The target is a DUF4265 domain-containing protein from Chitinophagaceae.

Target sequence: MSNSKIVFTFSDINGDRHIENLWASQNGTCFRIENIPFFTPGIAYGDIVSVKEINGVLHFEQLIEPSGHSTVQMVFREEEDIIPSMKELEQMGCAWEASSSNKLIALNIPYDVQYAMVLNYLENGDEELKWTFREACMNHN

Starting minibinder sequence: MREFSEEDLRELLRFLEEISEYLYERYPDSEAVIRFRRDLRFFRDYIEEAENEEEYRQIRHALISWMIERLEEIEEDIQ

Modelled complex:
Amino acid sequence: MSNSKIVFTFSDINGDRHIENLWASQNGTCFRIENIPFFTPGIAYGDIVSVKEINGVLHFEQLIEPSGHSTVQMVFREEEDIIPSMKELEQMGCAWEASSSNKLIALNIPYDVQYAMVLNYLENGDEELKWTFREACMNHN
Amino acid sequence: MREFSEEDLRELLRFLEEISEYLYERYPDSEAVIRFRRDLRFFRDYIEEAENEEEYRQIRHALISWMIERLEEIEEDIQ
């Protein structure tokens, strides 16, 4: 049971609507999130979550223990700026995942990285019109 | 009954952008309001990058969830 897929949904008047699937590894009766969310709010890499199994499919139920990592989502203005910028963020200690056909980037800021340093870099790039971003999951103190 | 369309998502975004400017005019020093304005620029790009109905649904959920949390945060900050 190395990796499982957890389905994240929300409910509206038309029933349950799919948001995103995240990979996870089993951690006792719970699961640890193993990738960076592109859409799901309030979830970060490494979070411990509970699930509900319905017809063999694992559905997100509840956040049990936050990892302390934070999630940022970014849209780049130019694709050519992605790799150089992500290398700088990697040097600060961050990890990232790219969507395959979009300029959308999911960024993980580990709990032991100085959040203020990363945020300043992100704000500077926003001011320079290199990207827009939002703090999708803020776990840093 | 009509599904939430791309046009509905764009109308919601325009409404939120108008609200953000109203809030900024009244509370320009509120960090919550400043963040709200910044995040909306991201959501505009987010929507512009979407290419299919699945992506619009994903963004809709993110926007609505974000809107609820951020408006509550702003309410607390400006009291």

All structures and outcomes here are computed predictions, and none is an experimental measurement.

The first design is M1E+F42I+Q58N+I59F. In the starting binder, M1 touches target N14, F42 nestles among target Q73–V75, L104 and T132–R134, Q58 hydrogen-bonds to the backbone of target I19, and I59 grazes target F39. The design ranks far worse. The binder docks differently, with I42 shifted toward target R77, L129 and W131, N58 bonding to target S100, and E1 and F59 unengaged. Branched isoleucine may fit the phenylalanine's site poorly, though any of the substitutions could contribute.

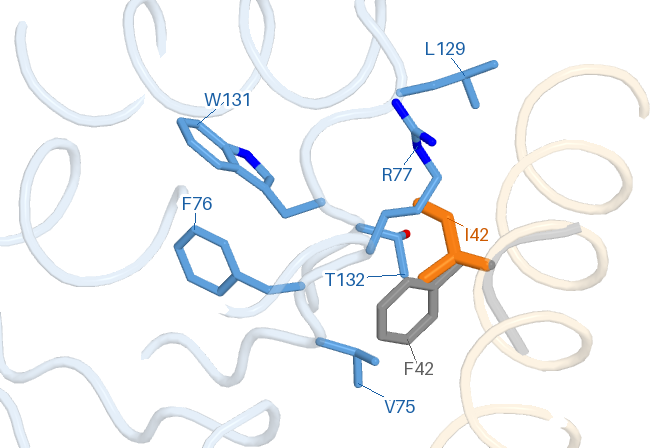
F42I near target V75, R77, W131 and T132, with the old side chain gray, the new one orange and target residues blue. Here and below, any dashes link polar atoms that lie close in one sampled model; the text follows the consensus of the predictions, so the two can differ.

Next, again from the start, comes R38V+A62G. Binder R38 forms salt bridges with target E123 and E135 and rests on F133, while binder A62 just reaches target F39 and R134. The modelled interaction gets much weaker, and no reliable binding mode emerges. Valine cannot pair with the acids, and glycine may loosen the third helix.

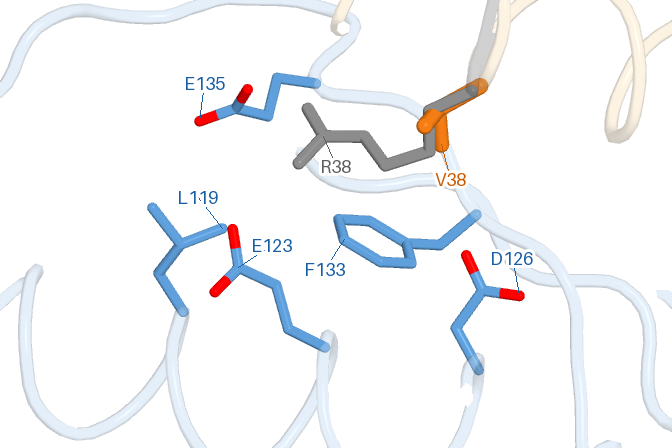
R38V overlaid beside target E123, F133 and E135.

E3Y+R38N+E55M+R60T replaces binder E3, R38 and R60, which pair with target R17, E123/E135 and D12 respectively, and E55, which has no lasting contact. It ranks worse. M55 finds target F39, but the other new side chains engage nothing, and binder R35 also loses its bridge to target E135. The added nonpolar contact probably cannot repay the lost charge pairing.

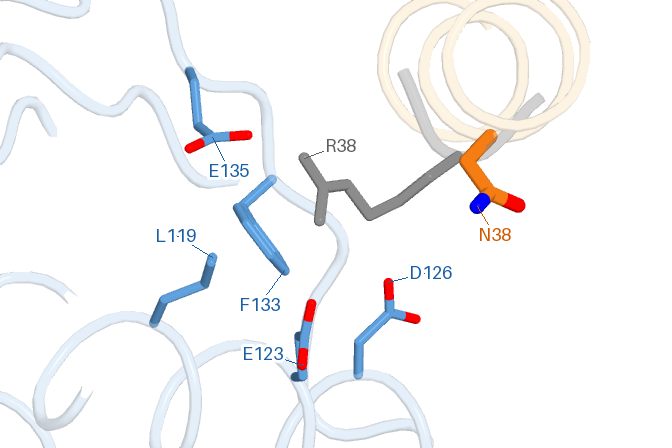
R38N with target E123, D126, F133 and E135.

In Q58R+I64E, binder Q58 starts against target I19 and F39, and I64 has no regular partner. The pair is predicted to be neutral, so the starting design remains the baseline. R58 keeps the packing and the hydrogen bond to the target I19 backbone, and E64 stays free. The bridge from binder R60 to target D12 disappears, suggesting that it is dispensable.

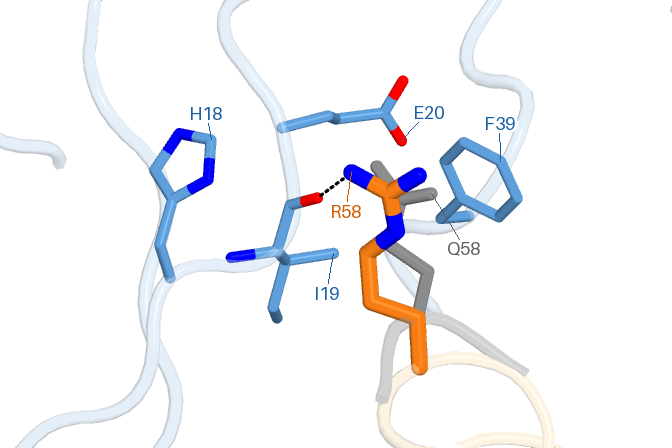
Q58R with target H18, I19 and F39.

R41F+Q58R combines the same arginine with replacement of binder R41, the salt-bridge partner of target D126. This is predicted to weaken binding sharply, leaving no dependable docking. Since Q58R was tolerated before, R41F is the likelier cause, perhaps because it puts a bulky nonpolar ring near an acid.

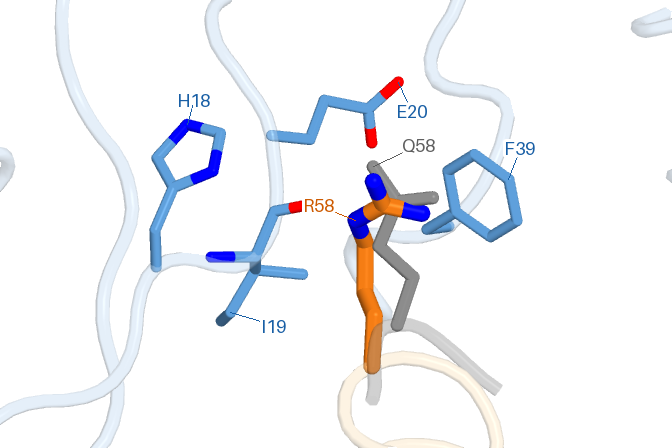
Q58R overlaid beside target I19, E20 and F39.

The next design is R41Y+F43E+Y46F+Q58V. Besides R41 and Q58, it changes binder F43, which lies on target R134, and Y46, which contacts target F39 and L104 and hydrogen-bonds to the F38 backbone. It ranks far worse, and the binder cannot be placed with confidence. A ring at 41 is again suspect, but the side chains that made both backbone hydrogen bonds are also gone.

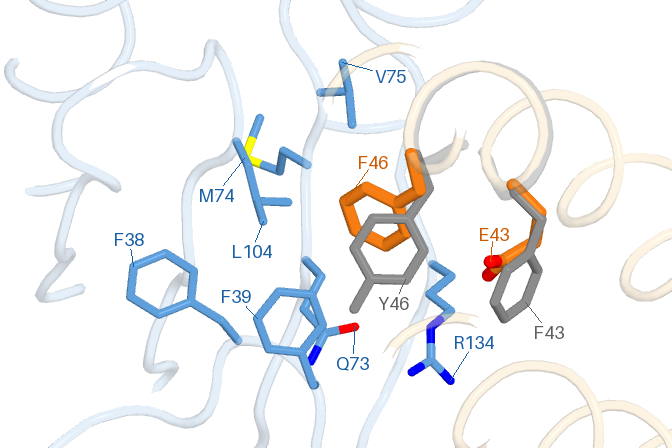
Y46F and F43E overlaid beside target F38, F39, L104 and R134.

E54M+E55A removes two acids from the binder's third helix, of which E54 hydrogen-bonds to target H18 and E55 has no fixed partner. The modelled interaction is essentially unchanged, and the baseline stays. M54 only brushes target H18 and A55 is unengaged, so the original hydrogen bond seems to contribute little.

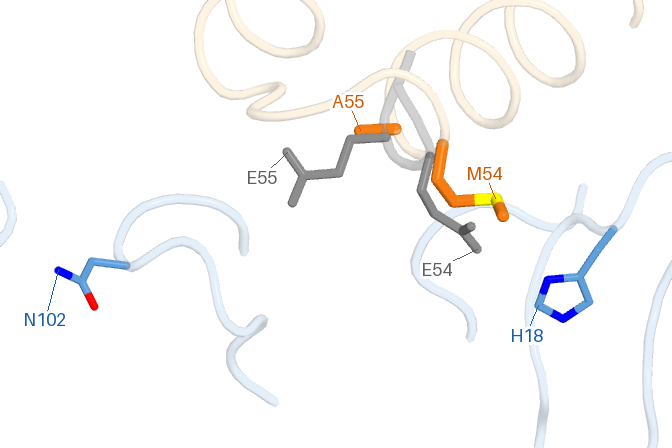
E54M and E55A with target H18 and N102.

F42L+R60L alters the binder ring that sits among the target's strands and the arginine that pairs with target D12. It is predicted to be strongly deleterious. The binder adopts another orientation, with L42 against target R77, W131 and T132, and L60 out of contact. The drift resembles that of the F42I design, hinting that phenylalanine helps fix the binder's position.

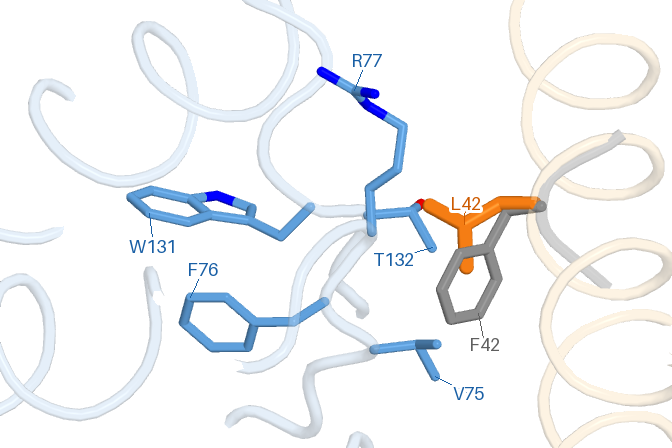
F42L with target R77, W131 and T132.

R38L+E51N+I59A+R60Q takes away binder R38 and R60, with their bridges to target E123, E135 and D12. It also changes the unengaged E51 and I59, which skims target F39. The modelled interaction becomes far weaker, with no trustworthy placement. Every design lacking R38 has lost ground, which suggests that this acidic patch needs a positive partner, although R38 is never changed alone.

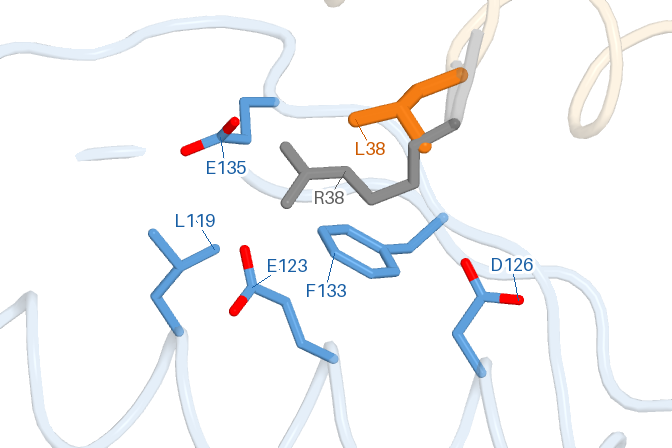
R38L with target E123, F133 and E135.

D39E+E49L changes two acids on the binder's second helix: D39 lies against target R134, and E49 against target V75 and K103. The design ranks better and becomes the baseline. L49 keeps those neighbors and adds target L104, plausibly because leucine suits this largely nonpolar patch. E39 stays on target R134 and reaches the E135 backbone, despite approaching that residue's negative charge. Binder R70 bonds to the same backbone, while binder E3 lets go of target R17 and Y46 loses its backbone hydrogen bond.

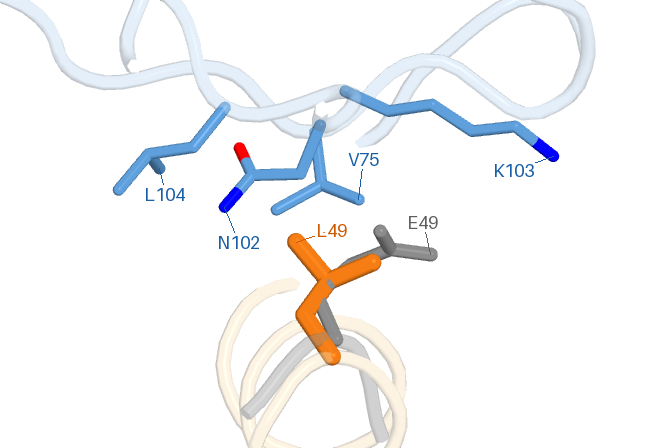
E49L with target V75, K103 and L104.

On this baseline, E39F+R57V replaces binder E39, at target R134 and E135, and binder R57, which sits near the like charge of target R17. It ranks much worse. V57 now contacts target F10 and R17, but binder F39 hardly reaches target R134, and neither it nor R70 bonds to the E135 backbone. A large ring probably suits this charged edge less well than an acid does.

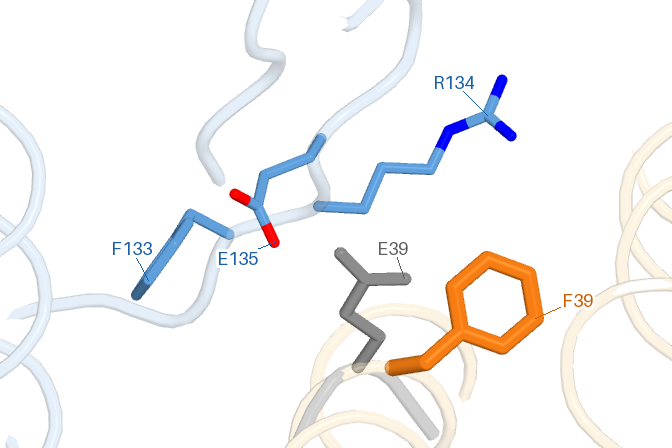
E39F with target F133, R134 and E135.

F42L+L49K changes both binder side chains that rest on target V75 and L104. A large loss of binding strength is predicted. The binder moves, and neither new residue holds a contact. Shrinking the ring while placing a positive charge near target K103 may undermine both footholds together.

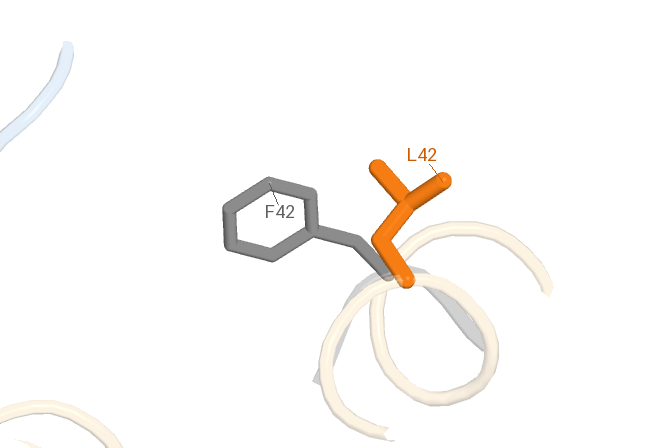
Close-up of F42L, with no target residue near enough to draw.

In F42Q+F43Y+E54D+A62S, binder F42 starts in its site among the strands, F43 on target R134, and E54 and A62 at the fringes of target H18 and R134. The combination is predicted to be deleterious. Q42 hydrogen-bonds to the backbone of target Q73 and T132, Y43 and S62 bond to target R134, and D54 pairs with target R17. However, binder L49 leaves target V75 and K103, and Y46 leaves target F39. The new polar bonds apparently do not offset the lost packing.

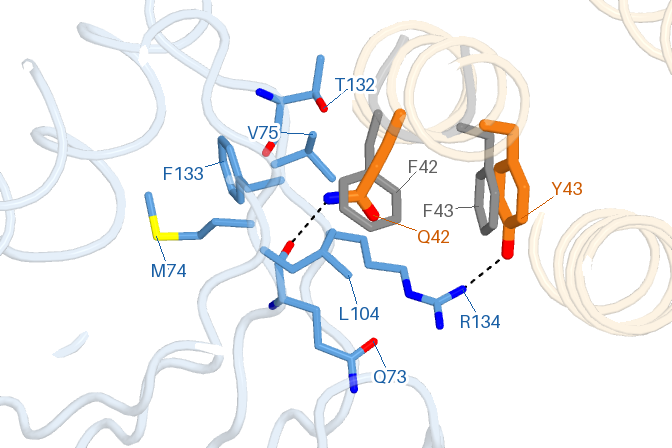
F42Q and F43Y with target Q73, V75, T132 and R134.

E54V+R70K changes binder E54, marginally in reach of target H18, and R70, bonded to the target E135 backbone. The ranking hardly moves, and the baseline is kept. Neither new side chain holds on to the target, so both contacts appear peripheral.

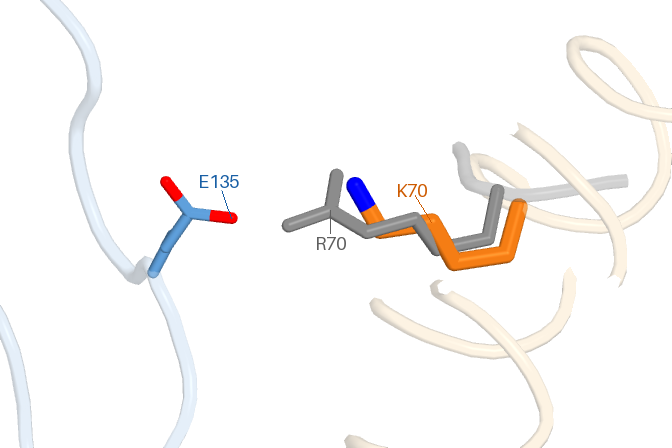
R70K with target E135.

R2K+E39D swaps an unengaged binder arginine and returns binder E39, at target R134 and E135, to aspartate. The predicted effect is neutral, and neither substitution is kept. K2 stays free and D39 still lies on target R134, but the bonds from positions 39 and 70 to the E135 backbone vanish. This points to E49L as the main source of the earlier gain.

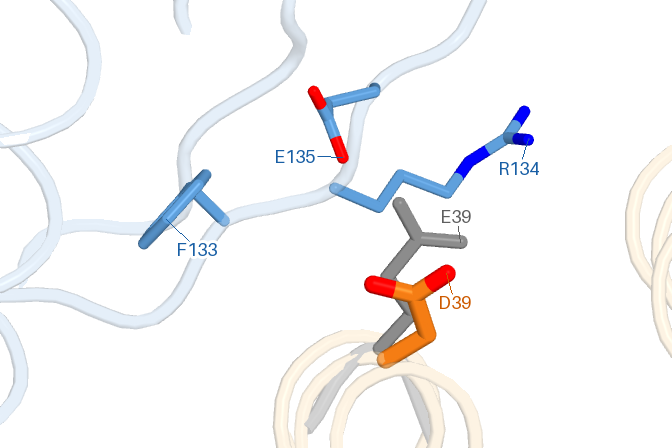
E39D with target R134 and E135.

R41S+F42L+F43G+R57L replaces the binder residues facing target D126, the strand site, R134 and R17, respectively. It ranks about level with the baseline, which stands. This time L42 keeps nearly all the phenylalanine's contacts, S41 grazes target T132, and G43 and L57 are unengaged. Binder E39 gains a salt bridge with target R134, and Y46 bonds to the target F38 backbone again, which may compensate. Leucine can therefore serve at 42 in some settings, though the contacts do not explain why it stays put here. The D126 bridge also looks expendable, so the trouble with rings at 41 may be their bulk.

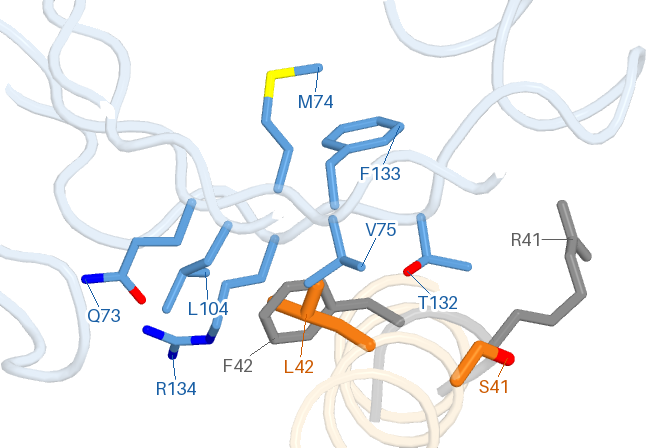
F42L and R41S with target Q73, V75, T132 and R134.

In Y46R+R57K+H61A+A62V, binder Y46 starts on target F39 and L104, R57 near target R17, H61 on target F10 and I19, and A62 just within reach of target R134. The design is predicted to strengthen binding and becomes the baseline. R46 keeps the tyrosine's neighbors, K57 and A61 lie against target R17, and V62 settles on target I19 and F39. Binder E54 now pairs with target R17, Q58 moves its hydrogen bond to the target H18 backbone, and F42 and L49 lose touch with target L104. A smaller residue at 61 and a larger one at 62 may seat the third helix better, but no substitution is tested separately.

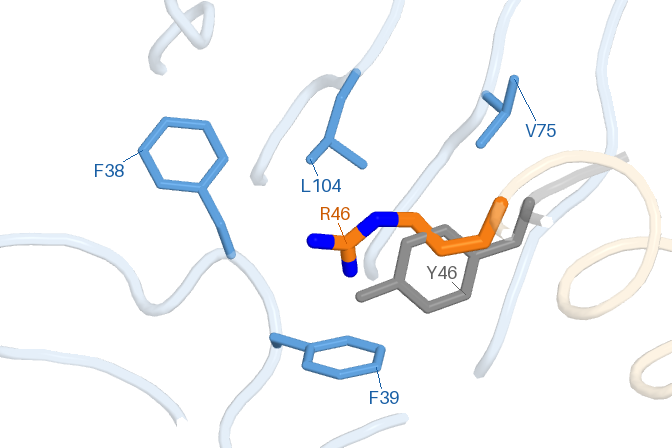
Y46R with target F38, F39, V75 and L104.

The best design overall is this last one, which ranks better than the start, has a confidently predicted interface and carries D39E+Y46R+E49L+R57K+H61A+A62V.

Final sequence: MREFSEEDLRELLRFLEEISEYLYERYPDSEAVIRFRRELRFFRDRIELAENEEEYKQIRAVLISWMIERLEEIEEDIQ

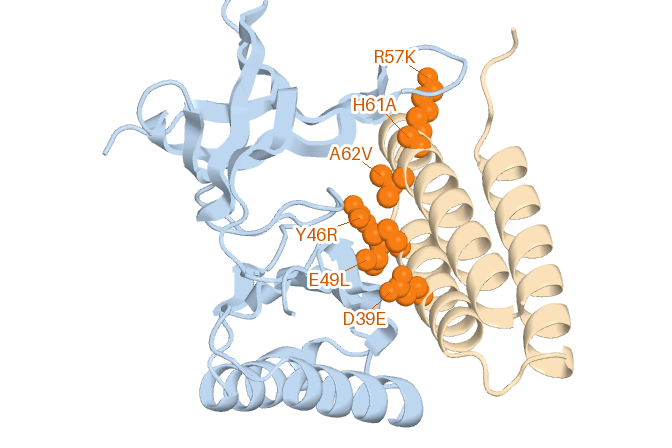
The final complex, with the target pale blue, the binder pale orange and the side chains changed from the start as orange spheres.

The predictions favor a binder whose second helix combines charge pairing with nonpolar packing. Arginines at binder 35 and 38 meet the acidic patch of target E123 and E135, and every design replacing R38 ranks worse. Phenylalanine is the most dependable choice at 42, among target Q73–V75 and T132–R134, with leucine tolerated in only one combination. Leucine is favored at 49, beside target V75 and K103, and either acid serves at 39, beside target R134. Binder D45 contacts target R77 and T132, though it is never varied.

Target I19 and F39 offer a second nonpolar surface. The best design covers it with binder R46, Q58, I59 and V62, with a small residue alongside at 61. Binder positions 54, 55, 64 and 70 appear permissive.

The predictions argue against neutralizing 38, placing aromatic rings at 39 or 41, and trading the packing at 42 and 49 for polar side chains. These cautions all come from combined substitutions, so the role of each position remains an inference.